# Mutating a minibinder against heat shock protein 15

The starting design is a 63-residue, three-helix minibinder that sets its first two helices and their connecting loop against a basic surface of heat shock protein 15.

Target: MSSNTATVRLDKWLWAARFYKTRSIARNMVDGGKVHYNGQRSKPSKIVELGATIVLRQGHEEKTVVIEKISDQRRGAPEAQTLYRETEESILKREENTQKRKLNALYSPSPERRPDKKQRRDIIKFKNQ

Starting design: SNMTPEEFLKNIREMVSEWQEQPSYKEKDFTEDAESLYRDWAGDEFEEEMERFVREFVERLPQ

Backbone model:
């Protein structure tokens, strides 16, 4: 690969591409095995390369993207989306999983899915500290 | 949400630091990110409280 491009760490690139909200979150995802670089676990310090394939998790979703541009600058979403291309297979898999979740929700009649009491208790604990 | 209040505050402080250090990271982008982080922590039911919380960080910090 030509060496005419500034070096950018994987954790910083993931943040710049707006996959994760902070560099610390991105770093934790890479360290936690939630991000694979060219098919393998990697370190947050891995220097990214054009055309590399990244498999990453966001919540319950998994995405496969190909690096199209190298940047360490976090810009607005339209610009950030230019840093990568999600593969067609990844898009289709996410759509399939969404339909499975919708079907499972139809067959899960529990009213215990009302607003999450755990989240409210966490907020209450925070305010009382 | 699995995020503790301490983890939330650590992440929001990091986000502020990046906003202050990186010219390309605009207030609009910071605001969107901070609001998104708040929703991950607290859920969608506290929109007015979320907006006030984020505005306080913007107002309290040197620009």
């Amino acid at each position: 690969m030509s060496s005419n491009t500034a070096t950018v760490r994987l954790d910083k690139w993931l943040w710049a591409a707006r996959f994760y909200k902070t560099r610390s979150i991105a770093r934790n995802m890479v360290d936690g095995g939630k991000v694979h670089y060219n098919g393998q676990r990697s370190k947050p310090s891995k220097i990214v390369e054009l055309g590399a394939t990244i498999v990453l998790r966001q919540g319950h979703e998994e995405k496969t993207v190909v690096i199209e541009k190298i940047s360490d600058q976090r810009r607005g979403a339209p610009e950030a989306q230019t840093l990568y291309r999600e593969t067609e297979e990844s898009i289709l898999k996410r759509e399939e999983n969404t339909q499975k979740r919708k079907l499972n929700a139809l067959y899960s009649p529990s009213p215990e899915r009302r607003p999450d009491k755990k989240q409210r208790r966490d907020i209450i604990k925070f305010k009382n500290q | 949400s699995n995020m503790t209040p301490e983890e939330f505050l650590k992440n929001i402080r990091e986000m502020v630091s990046e906003w202050q250090e990186q010219p390309s990271y605009k207030e609009k982008d910071f605001t969107e990110d901070a609001e998104s982080l708040y929703r991950d922590w607290a859920g969608d039911e506290f929109e007015e409280e979320m907006e006030r919380f984020v505005r306080e960080f913007v107002e309290r910090l040197p620009q």

Helix 1 lies along target Trp15 and Lys21 to Ile25, and the loop reaches target Asp72 to Arg75. Acidic residues on helix 2 pair with target Arg18, Lys21 and Arg74.

All structures and binding outcomes here are computed predictions, not measurements. Each step mutates the template, the best design so far. Mutations always refer to the binder.

## Step 1: Gln22Arg

Gln22Arg scores far below the template. In the loop, Gln22 rests against target Trp15 and Gln73 and hydrogen-bonds to the backbone of target Asp72 and Arg74. The variant cannot be placed reliably; arginine is probably too long and too positive for this niche.

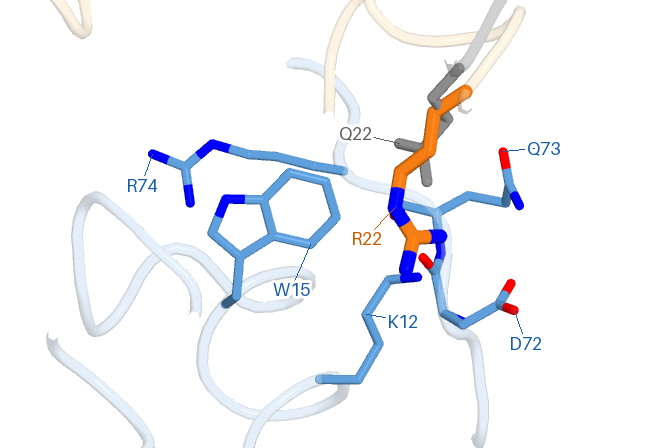
Gln22Arg overlaid on the template's pose, with the old side chain gray, the new one orange, and target residues including Trp15 and Arg74 blue. Here and below, any dashes link polar atoms that lie close in one sampled model; the text counts only contacts that most of the models share.

## Step 2: Leu9Glu + Asp29Gly

Predicted binding is reduced by Leu9Glu + Asp29Gly. The pair removes a helix 1 contact with target Phe126 and a helix 2 salt bridge to target Arg18. No dependable pose emerges, and either loss could be responsible.

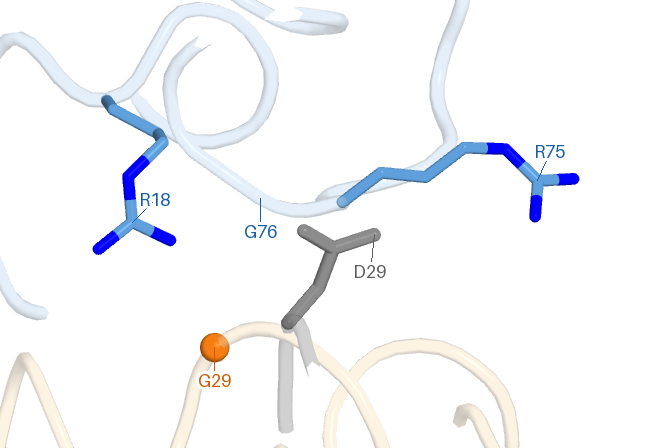
Asp29Gly beside target Arg18, Arg75 and Gly76.

## Step 3: Glu18Gln

The Glu18Gln variant is expected to be a weaker binder. Glu18, on helix 1, lies against target Trp15. The new pose is uncertain, but glutamine keeps the shape and drops the charge, suggesting that the charge helps on this basic surface.

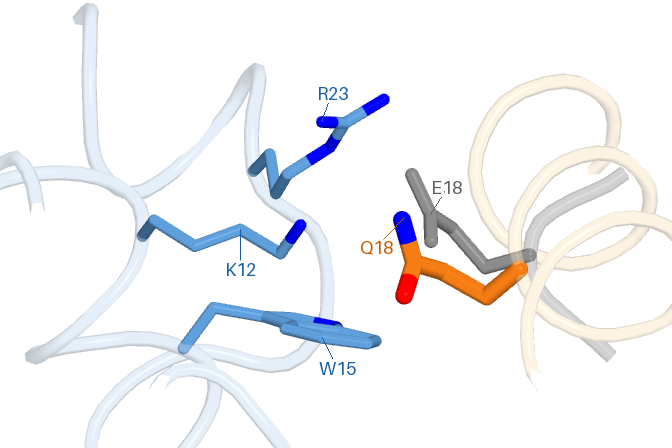
Glu18Gln overlaid on the template's pose, near target Lys12, Trp15 and Arg23.

## Step 4: Glu18Met

Glu18Met greatly reduces predicted binding. Methionine could in principle cover target Trp15 as glutamate does, yet no convincing complex forms. A long, uncharged side chain seems a poor match here.

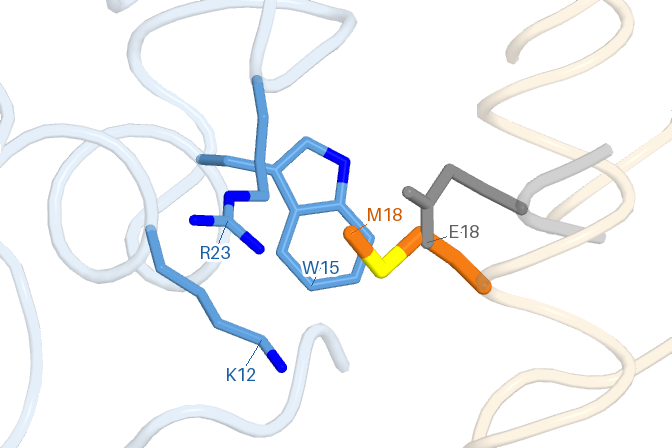
Glu18Met with target Lys12, Trp15 and Arg23.

## Step 5: Pro5Val + Glu18Ser

Pro5Val + Glu18Ser scores about level with the template and is not kept. On helix 1, position 5 trades a glancing contact with target Phe126 for packing on Ile123. Ser18 still meets target Trp15, although binder Tyr25 no longer does. A small polar residue may be tolerated at 18, or valine may offset a loss.

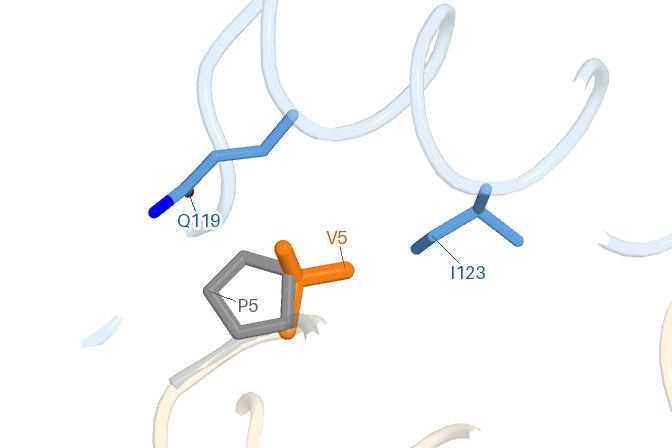
Pro5Val near target Gln119 and Ile123, with the old binder overlaid on the new pose.

## Step 6: Pro5Glu + Glu18Asp

Pro5Glu + Glu18Asp scores far above the template and replaces it. Glu5 lies against target Ile123. Asp18 keeps the packing on target Trp15, reaches target Arg23, and hydrogen-bonds to Trp15 and the Arg23 backbone. The binder shifts, bringing its Ile12 onto target Phe126 and parting its Asp29 from target Arg18. The shorter carboxylate plausibly fits better, but neither mutation is tested alone.

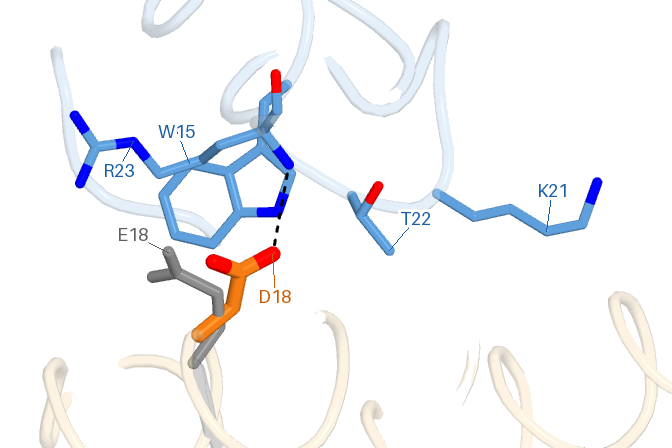
Glu18Asp near target Trp15 and Arg23, with the old binder overlaid on the new pose.

## Step 7: Asp33Trp + Phe53Trp

With Asp33Trp + Phe53Trp, predicted binding falls sharply. In the template, Asp33 on helix 2 bridges target Arg18 and Arg74, while Phe53 on helix 3 meets target Ile123 and Ile124. The variant has no reliable placement; lost charge, added bulk or both may be to blame.

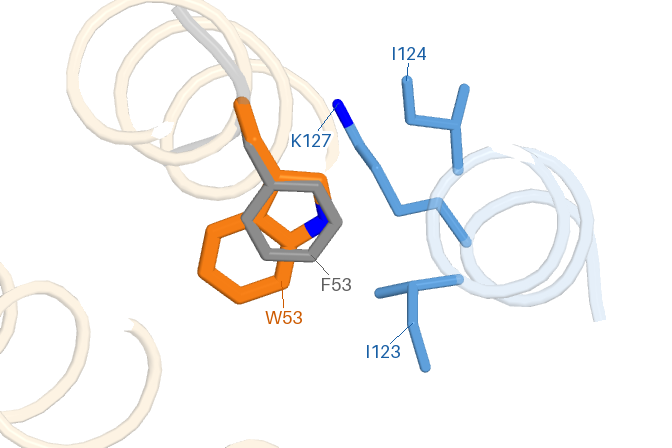
Phe53Trp overlaid on the template's pose, beside target Ile123, Ile124 and Lys127.

## Step 8: Ile12Phe

Ile12Phe improves predicted binding and is carried forward. Both residues reach from helix 1 to target Phe126, but an aromatic ring may pack more fully against it. Binder Glu14 also regains a hydrogen bond to the target Arg23 backbone, lost in step 6.

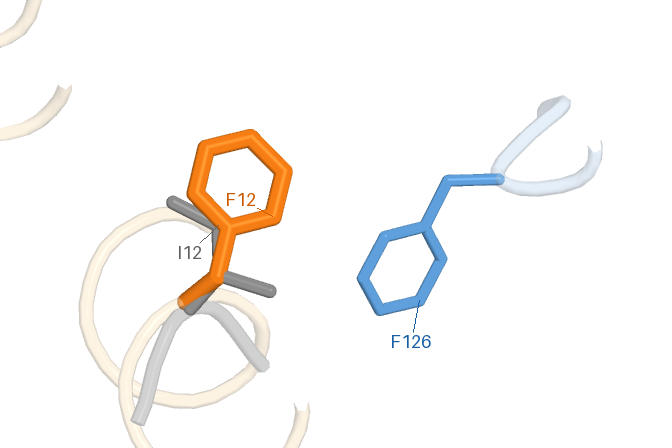
Ile12Phe beside target Phe126.

## Step 9: Glu5Asp + Phe46Tyr

Glu5Asp + Phe46Tyr leaves predicted binding essentially unchanged, so the template stays. Glu5 touches target Gln119 but sits near the like-charged Asp122, whereas Asp5 only grazes target Ile123. Lost packing and eased repulsion may cancel. Either ring at loop position 46 rests on target Arg120.

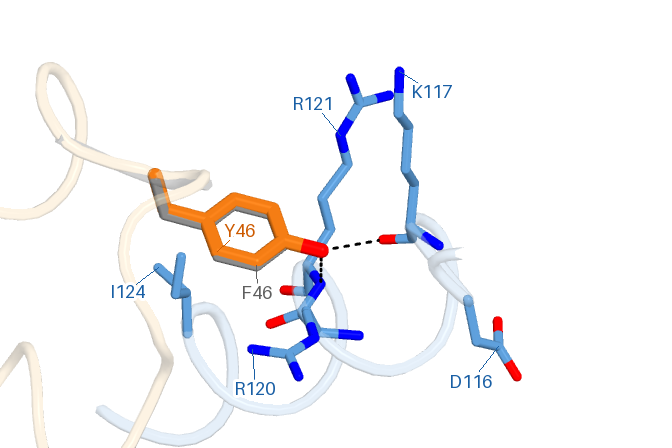
Phe46Tyr near target Arg120 and Arg121, with the old binder overlaid on the new pose.

## Step 10: Leu9Met + Ser36Arg

Leu9Met + Ser36Arg is expected to give a much weaker binder. In a shifted pose, Met9 keeps target Phe126 but loses Ile123. On helix 2, Arg36 gives up serine's hydrogen bond to target Lys21 and approaches target Arg18. Charge repulsion is a likely contributor, though the two mutations are not separated.

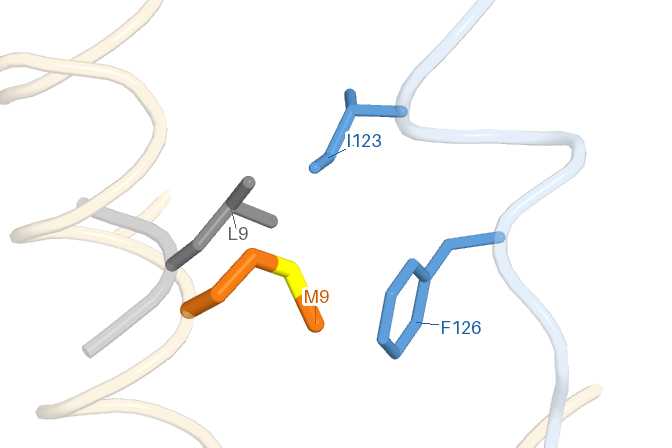
Leu9Met with target Ile123 and Phe126.

## Step 11: Trp41Tyr

Trp41Tyr scores on a par with the template, which is retained. Trp41, on helix 2, touches target Pro115, Gln119, Arg120 and Ile123, while tyrosine finds no lasting partner. That packing apparently contributes little.

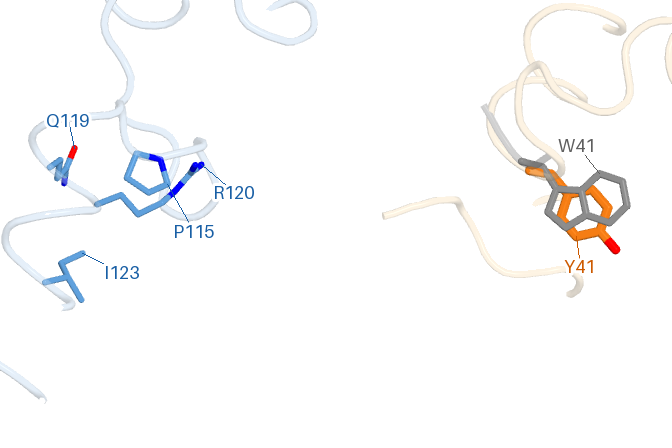
Trp41Tyr near target Pro115, Gln119, Arg120 and Ile123.

## Step 12: Asp33Glu

Predicted binding is greatly reduced by Asp33Glu. Aspartate pairs with both target Arg18 and Arg74; glutamate keeps only the Arg74 bridge and leans on target Lys21. The binder moves, and its Glu14 loses the bond to the target Arg23 backbone. Since the charge is the same, side-chain length appears decisive.

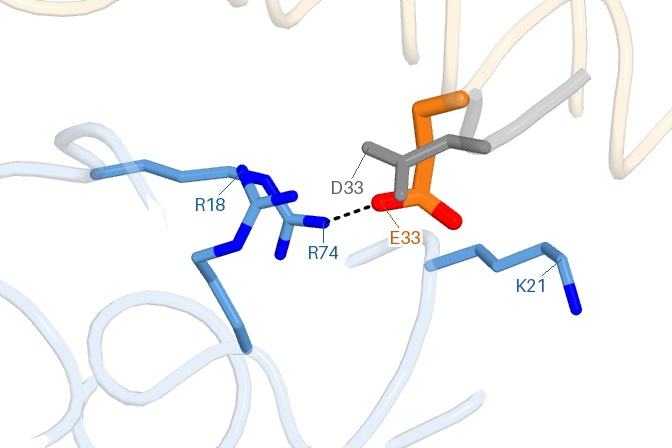
Asp33Glu among target Arg18, Lys21 and Arg74.

## Step 13: Arg60Lys

Arg60Lys makes no appreciable difference to predicted binding and is set aside. Arg60, on helix 3, only brushes target Lys127, and lysine makes no consistent contact, so little seems to be at stake.

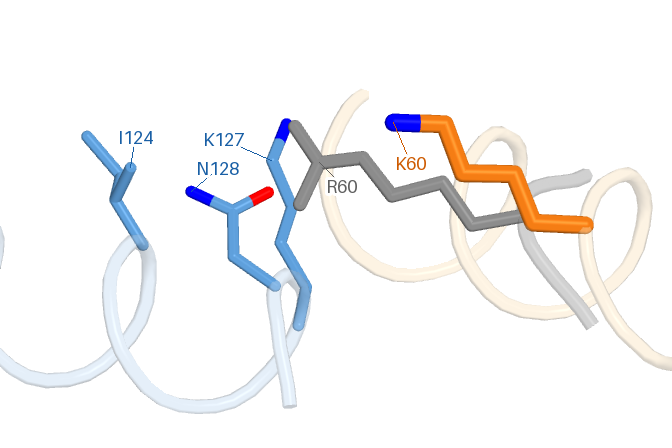
Arg60Lys near target Ile124, Lys127 and Asn128.

## Step 14: Phe57Ile

The Phe57Ile variant is expected to be a stronger binder and becomes the template. Phe57, on helix 3, grazes target Phe126, whereas isoleucine has no regular partner on the target. The pose shifts, and binder Leu37 leaves target Lys21. These contacts do not explain the gain.

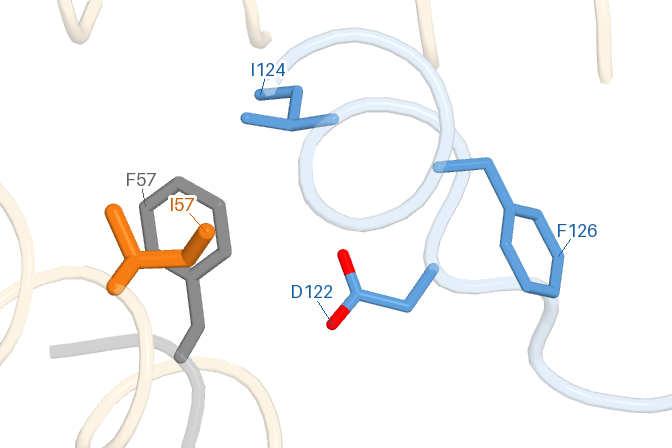
Phe57Ile near target Asp122, Ile124 and Phe126.

## Step 15: Phe53Lys

Phe53Lys scores below the template. By now Phe53 only skims target Arg121, while lysine meets target Ile124 in an altered pose. The cost may come from adding positive charge near a basic segment, or from poorer packing within the binder.

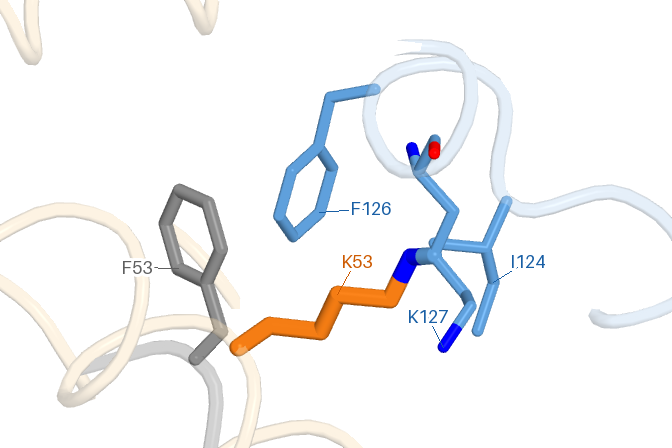
Phe53Lys near target Ile124, Phe126 and Lys127, with the old binder overlaid on the new pose.

## Step 16: Arg13Tyr

Predicted binding holds steady with Arg13Tyr, which is not adopted. Arg13, on helix 1, has no stable target contact. Tyrosine reaches target Phe126 as the binder shifts, without evident benefit.

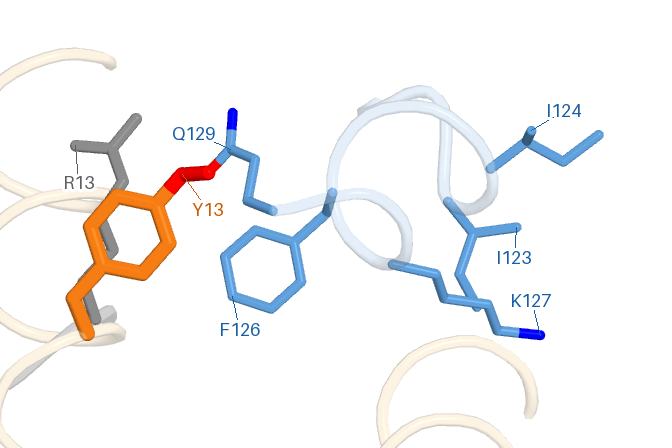
Arg13Tyr with target residues including Phe126 and Lys127.

## Step 17: Asn11Tyr

Asn11Tyr roughly matches the template and is not kept. On helix 1, Asn11 hydrogen-bonds to target Thr22 and touches Ile25. Tyrosine instead covers target Ser24 and Ile25, perhaps making up in packing for the lost bond.

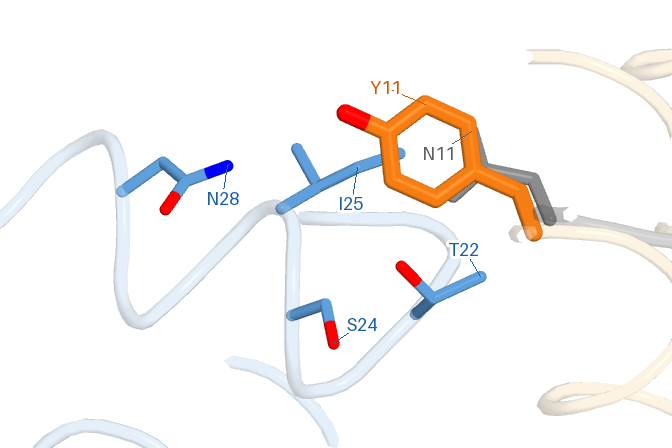
Asn11Tyr beside target Thr22, Ser24 and Ile25.

## Step 18: Ser24Ala

Ser24Ala leaves predicted binding about the same, and the template stands. This loop residue exchanges a hydrogen bond to target Gln73 for packing and still touches target Arg75. The pose shifts, and binder Tyr25 loses its backbone bond to target Arg74. Neither bond seems essential.

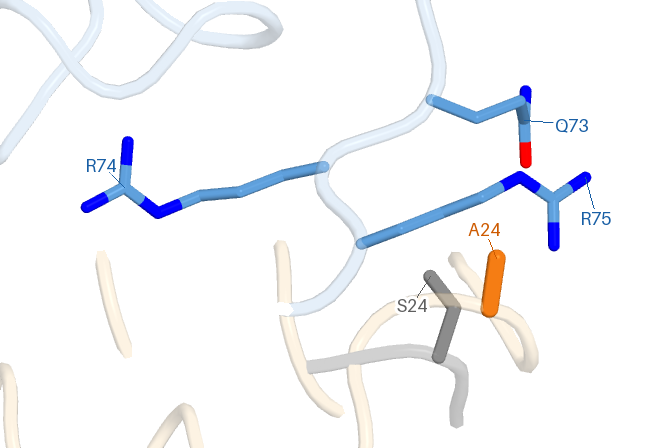
Ser24Ala beside target Gln73, Arg74 and Arg75.

## Step 19: Phe12Ile + Gln22Asn

Phe12Ile + Gln22Asn scores far below the template. Neither residue at position 12 now contacts the target consistently. Asn22 stays on target Trp15 and bonds to target Lys12, but loses the backbone of target Asp72 and Arg74. The pose shifts, and binder Asn11 leaves target Thr22. The shorter amide probably lacks reach, although reversing step 8 may also contribute.

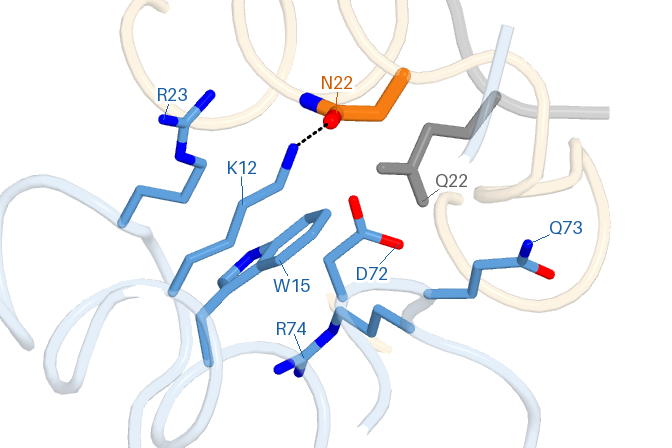
Gln22Asn among target Lys12, Trp15, Asp72 and Arg74.

## The final design

The best design is the template from step 14, which carries Pro5Glu + Ile12Phe + Glu18Asp + Phe57Ile. It scores far above the start, and its interface is confidently modelled.

Final design: SNMTEEEFLKNFREMVSDWQEQPSYKEKDFTEDAESLYRDWAGDEFEEEMERFVREIVERLPQ

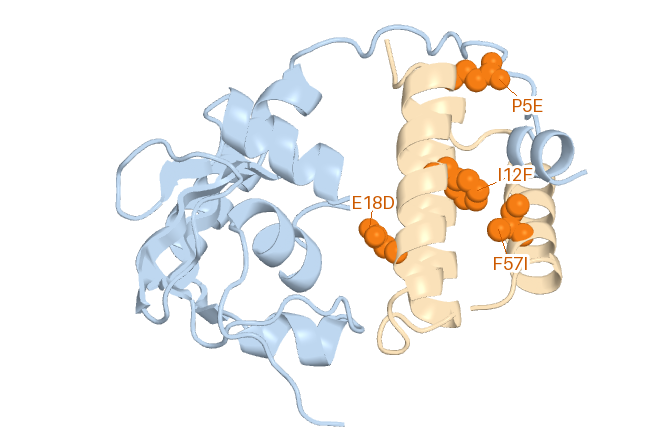
The final complex, with the target pale blue, the binder pale orange and side chains that differ from the start as orange spheres.

## What the target wants

The predictions favor acidic and polar side chains of the appropriate length. On helix 1, Asp18 rests on target Trp15 and joins Glu14 in pairing with target Arg23. In the loop, Gln22 reaches the backbone of target Asp72 and Arg74. On helix 2, Asp33 bridges target Arg18 and Arg74, while Ser36 and Asp40 hold target Lys21. Binder Glu14 and Asp40 are never varied, so their roles rest on modelled contacts alone.

Phenylalanine at binder position 12 and isoleucine at 57 are also favored, for less clear reasons, while positions 11, 13, 24, 41 and 60 tolerate the replacements tried. The predictions argue against long uncharged residues at 18, against changing the reach of 22 or 33, and against new positive charge facing this basic surface.